An exposed protein strand poses a double chemical problem. Its backbone offers hydrogen bonds that water can already supply, and its side chains mix greasy surfaces with polar groups, so a binder has to match both at once. Here that strand belongs to the large ribosomal RNA subunit accumulation protein YceD from Alcaligenaceae, and its partner is an 80-residue minibinder. Every structure and outcome below is computed, with nothing measured in a lab.

Target sequence: MQPTQYLLDTAAFTRNGEVFAAQSPIFDFKRALEGLPAQKDQSLSWSMQGSVDTAGQEFLTITLTGFVVLTCQRCMQDFDYPIDAKNQVLVVDNELELDIDADDPDAIERILGAVQLNALDLVEDELILSLPYVPRHTECPHLPEALAVQDEEAEDEKPNPFAVLSQLKKS

Starting binder: GFRLSIDPDRFSFEISGKRPDGSPYRFIFQLDRKRNWFIAYGSNNAPEEFVLEAGERLASLSMEELEEAAEELRRYYERQ

In the starting model, the binder's third strand pairs with the target's Val19 to Gln23, and its first helix rests alongside. All changes are made in the binder.

What does Y41L+V51I do? It gives a far poorer predicted binder than the start. The binder's Tyr41 lies against the target's Glu18 and Phe20 and hydrogen-bonds to Glu18, whereas leucine keeps only Phe20. Ile51 adds the target's Ala21 to valine's contact with Val19, and the binder's Arg26 gains a salt bridge to Glu18. Losing an aromatic hydrogen-bond donor may outweigh these gains, though neither change is tested alone.

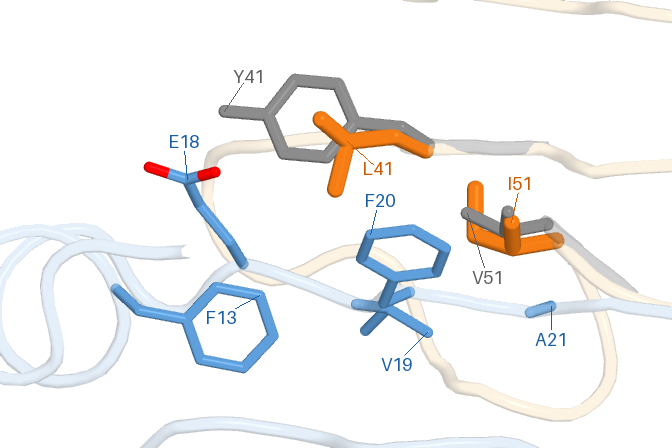
Y41L+V51I near the target's Glu18, Val19, Phe20 and Ala21, with old side chains gray, new ones orange and target residues blue. Each close-up shows one of several predicted models, with close polar atoms joined by dashes; only those that persist from model to model count as bonds in the text.

How does F38V+E48D fare? This too is a much poorer predicted binder. The binder's Phe38 normally covers the target's Ala22 and Gln23, while its Glu48 touches Val19 and hydrogen-bonds to Ser47. With both shortened, the binder cannot be placed reliably, leaving no new contacts to interpret.

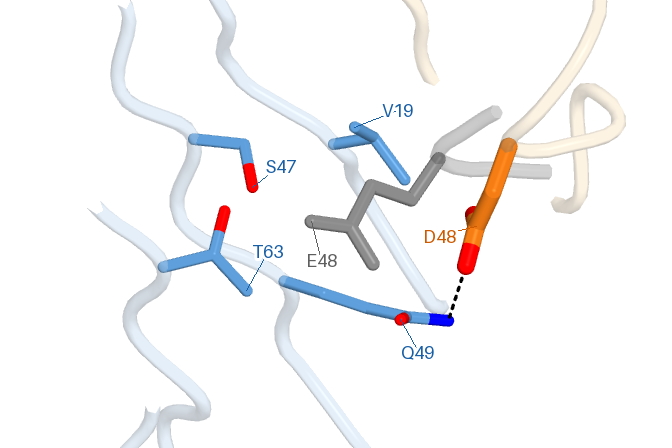
E48D beside the target's Val19, Ser47 and Gln49.

What about I39W alone? The result is a far poorer predicted binder. Isoleucine sits among the target's Tyr6, Phe20 and Ala22. Tryptophan trades Tyr6 for Gln5, and the binder's Asn36 loses a hydrogen bond to the target's Gln23, suggesting that the bulky ring disturbs the fit along the strand.

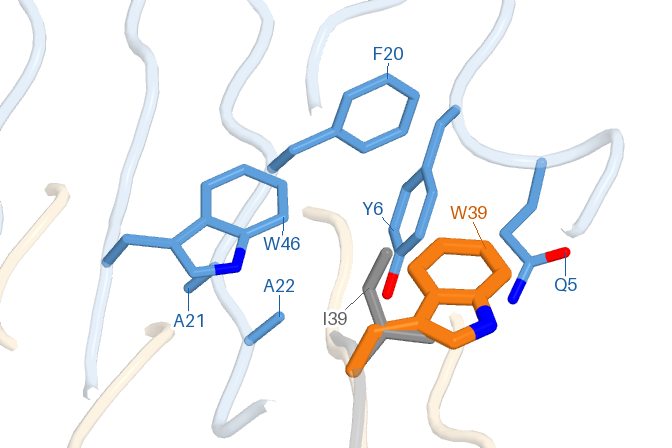
I39W among the target's Gln5, Tyr6, Phe20 and Ala22.

Where does F38S+A40R lead? To a poorer predicted binder. The binder's Phe38 and Ala40 originally make backbone hydrogen bonds with the target's Gln23 and Ala21, and both pairings vanish as the binder shifts. Ser38 touches only Ala22, while Arg40 reaches the target's Leu7 backbone, Phe20 and Glu18. Its salt bridge to Glu18 apparently cannot make up for the lost pairing and the broken bridge between the binder's Arg35 and the target's Asp28.

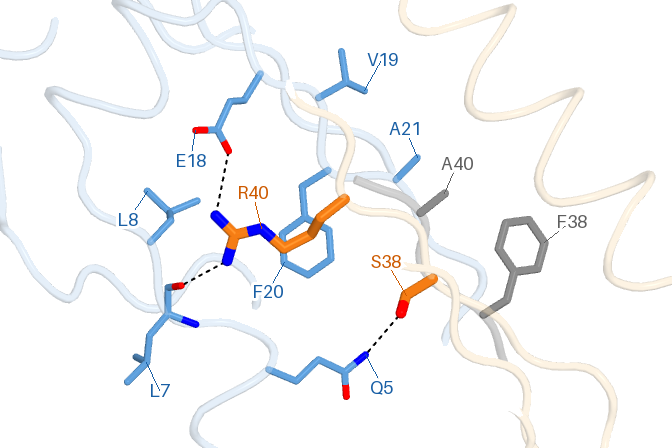
F38S+A40R near the target's Leu7, Glu18 and Phe20, with the old binder overlaid on the new pose.

What happens with R35F+W37L? The variant is a far poorer predicted binder, with no dependable placement. In the starting binder, Arg35 reaches from a loop to the target's Pro25 and Asp28, and Trp37 meets Gln5, Ser24 and Pro25 while hydrogen-bonding to Tyr6. The replacements offer neither the charge nor the side-chain donor, and either loss could matter.

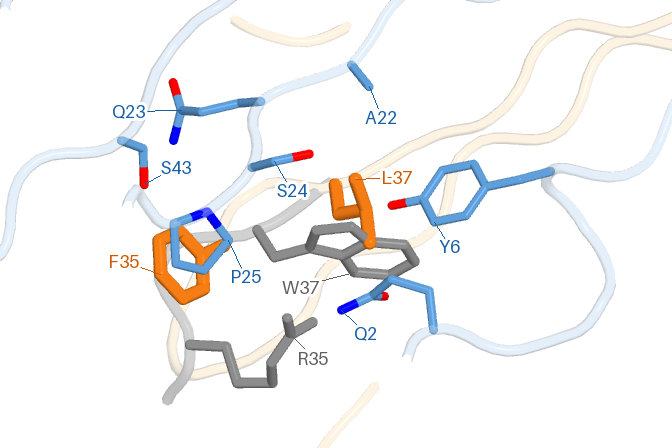
R35F+W37L overlaid on the earlier pose, near the target's Tyr6, Ser24 and Pro25.

And N36F+F38M? Again we get a much poorer predicted binder. Phenylalanine cannot reproduce the side-chain hydrogen bonds of the binder's Asn36 to the target's Gln23 and Ser43, and methionine replaces the flat ring at 38 with a flexible chain. Where this variant would sit is uncertain.

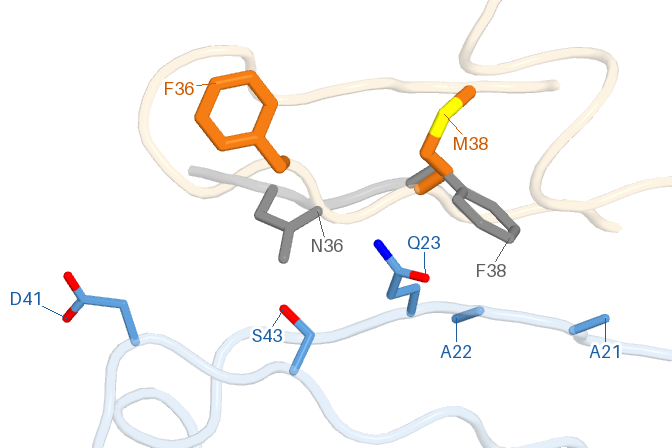
N36F+F38M overlaid on the earlier pose, beside the target's Ala22, Gln23 and Ser43.

What does N36G do by itself? It makes a far poorer predicted binder, also without a trustworthy pose. This trial isolates the binder's Asn36. Glycine removes the amide that engages the target's Gln23 and Ser43, and its flexibility may loosen the strand as well.

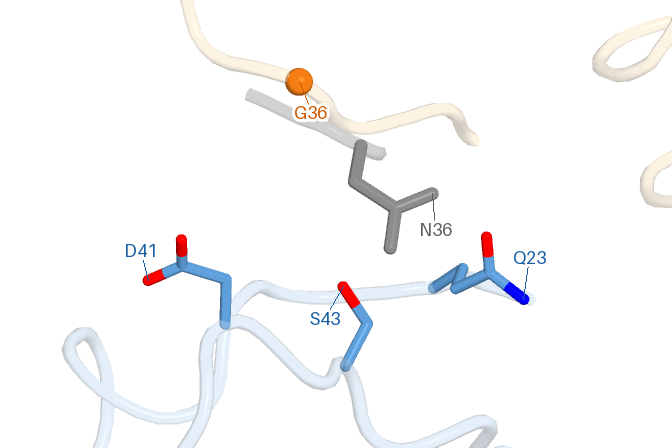
N36G near the target's Gln23, Asp41 and Ser43.

How does Y41W+E48S compare? It is about as good a predicted binder as the start, which remains the best design so far. Although the binder shifts, Trp41 keeps tyrosine's contacts with the target's Glu18 and Phe20, hydrogen bond included, supporting the idea that an aromatic donor suits this spot. On the helix, Ser48 retains the target's Val19 and exchanges Ser47 for Gln49.

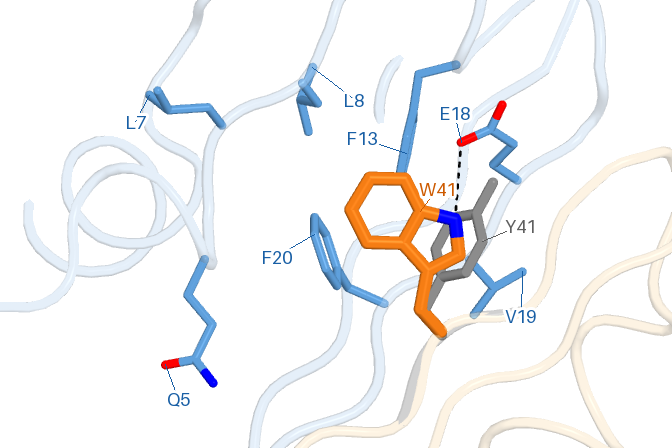
Y41W beside the target's Phe13, Glu18 and Phe20.

What comes of I39L? It is a better predicted binder and becomes the best design so far. Leucine keeps the target's Tyr6 and Phe20, gives up Ala22, and reaches Gln5 and Trp46. Since it is the same size as isoleucine but branches farther from the backbone, the benefit probably comes from shape.

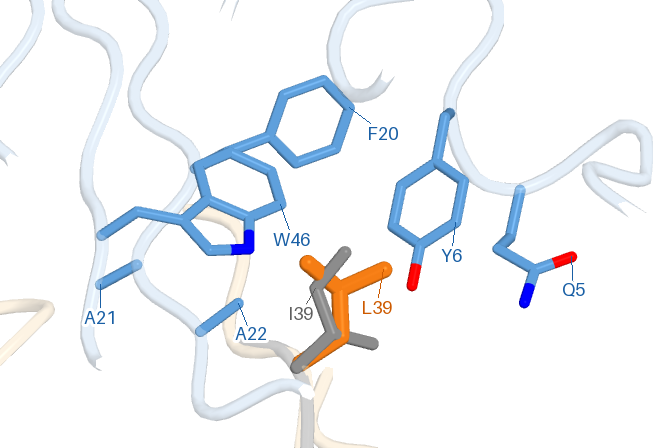
I39L among the target's Gln5, Tyr6, Phe20 and Trp46.

With Leu39 in place, what does F2Q+L52M do? The pair yields a better predicted binder, and both changes are carried forward. On the binder's helix, Leu52 touches the target's Ala21, while the longer methionine also reaches Trp46. Sulfur sits well against aromatic rings, and binder position 2 makes no lasting target contact before or after. That makes Met52 a plausible explanation, but the trial does not separate the two.

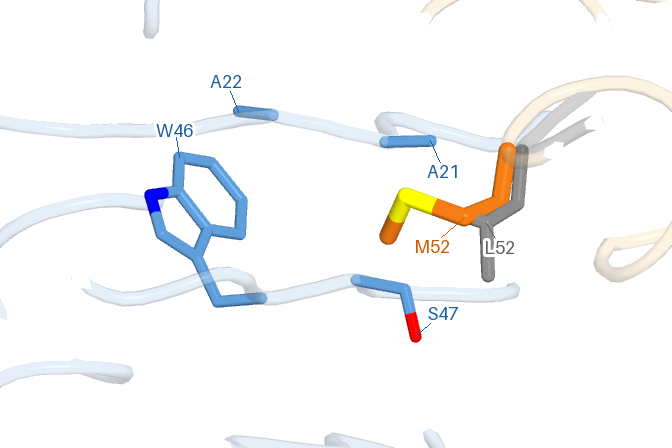
L52M beside the target's Ala21 and Trp46.

What is the effect of L39F+A40L? It produces a poorer predicted binder than the best design so far. Phe39 meets the target's Gln5, Tyr6 and Phe20, just as Leu39 now does, and Leu40 preserves the backbone bond to Ala21. The contacts do not explain the decline.

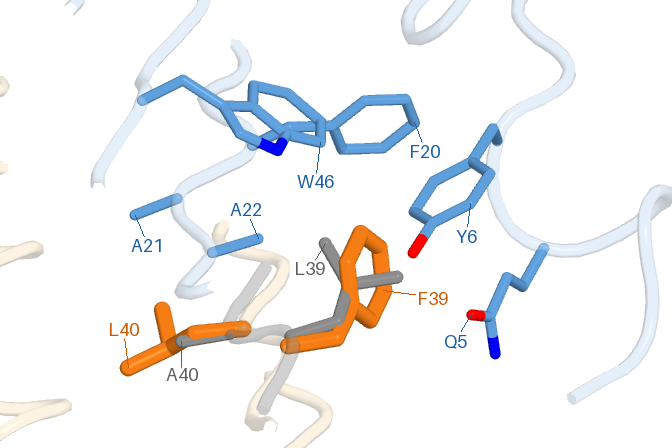
L39F+A40L near the target's Gln5, Tyr6, Phe20 and Ala21.

How about E48A? This is a comparable predicted binder, and the change is not kept. Alanine gives up the target's Val19 and Ser47 for Gln49. Elsewhere, the binder's Met52 gains contact with the target's Ser45, and the binder's Asn45 loses a backbone bond to Asn16. Glutamate's hydrogen bond to Ser47 looks dispensable.

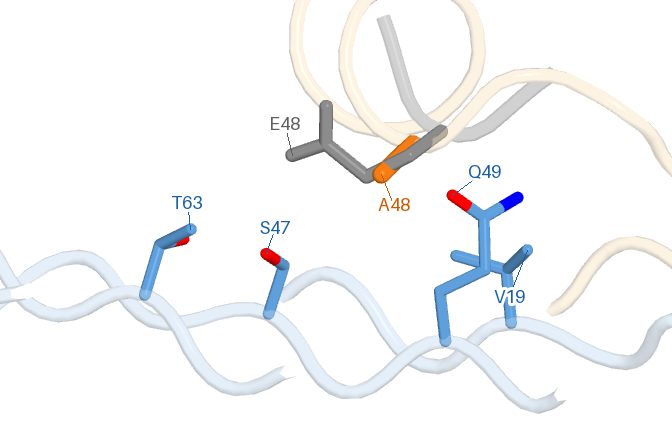
E48A near the target's Val19, Ser47 and Gln49.

What does Q30R+E48A bring? Another roughly equal predicted binder, so the best design so far stands. On the binder's second strand, Gln30 only grazes the target's Gln5, and arginine finds no consistent partner. Ala48 again meets the target's Gln49, now with a backbone hydrogen bond too. Other adjustments may cancel out: the binder's Asn44 gains a backbone bond to Gly17, for instance, as its Asn45 loses one to Asn16.

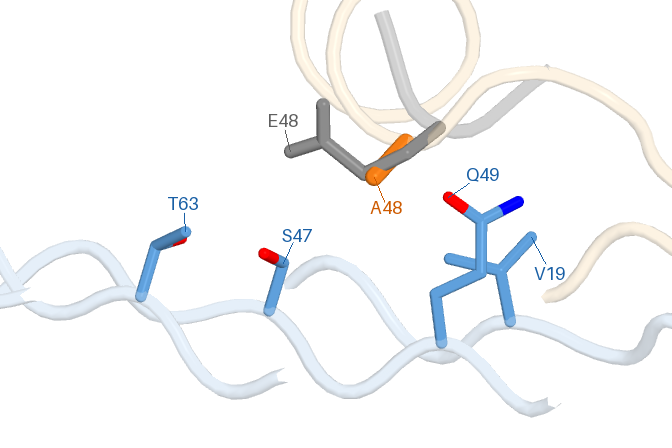
E48A with the target's Val19, Ser47, Gln49 and Thr63.

How does R35E+M52Q turn out? It is a far poorer predicted binder. Glu35 loses arginine's salt bridge to the target's Asp28 and only brushes Pro25, while Gln52 keeps Ala21 but loses Trp46. The binder's Asn36 and Trp37 also shed hydrogen bonds to the target's Gln23 and Tyr6. Charge repulsion, lost packing or both could be responsible.

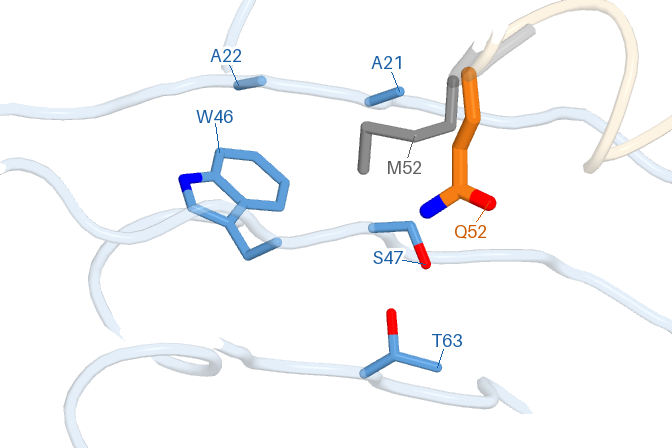
M52Q near the target's Ala21 and Trp46.

What follows from Y41W+A46S? The variant is much the same as a predicted binder, and neither change is adopted. Tryptophan once more reproduces tyrosine's interactions with the target's Glu18 and Phe20. In the binder's loop, Ser46 loses alanine's backbone hydrogen bond to the target's Gln49 and merely skims Gly17, Val19 and Gln49.

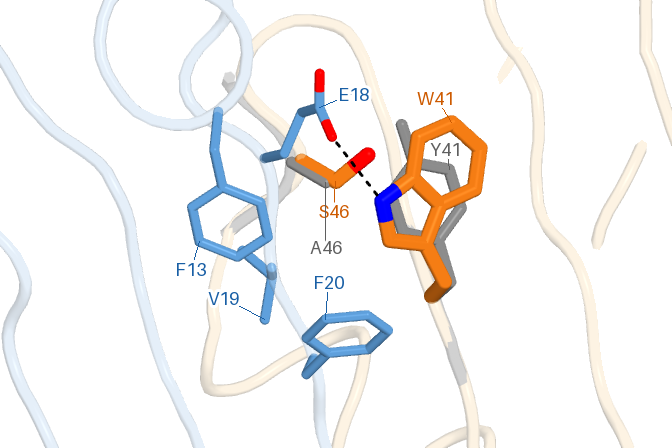
Y41W+A46S near the target's Glu18, Val19 and Phe20.

The overall best design carries F2Q+I39L+L52M. It is a far better predicted binder than the start, with a confidently modelled interface.

Final sequence: GQRLSIDPDRFSFEISGKRPDGSPYRFIFQLDRKRNWFLAYGSNNAPEEFVMEAGERLASLSMEELEEAAEELRRYYERQ

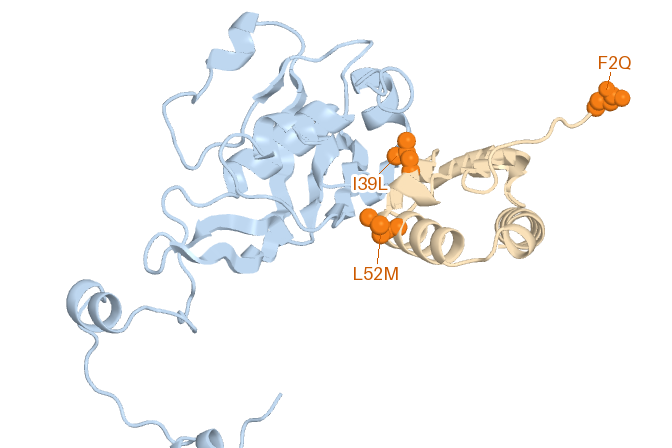
The final complex, with the target pale blue, the binder pale orange and the side chains from F2Q+I39L+L52M as orange spheres.

For this target, the predictions favor a binder strand whose positions 38, 40 and 42 pair with the backbone of the target's Gln23, Ala21 and Val19. At one end, they favor the amide of Asn36 facing the target's Gln23 and Ser43. At the other, they favor an aromatic donor at 41, tyrosine or tryptophan, against the target's Glu18 and Phe20. In between, leucine is the best side chain tried at 39.

Evidence from paired changes also points to a positive Arg35 near the target's Asp28, aromatic Trp37 and Phe38, a small Ala40, and a flexible, nonpolar Met52 reaching the target's Trp46. Binder position 48 is more forgiving, accepting alanine or serine. The predictions argue against glycine at 36 and tryptophan at 39 and, less directly, against removing the positive charge at 35, stripping the rings from 37, 38 or 41, or adding bulk at 40.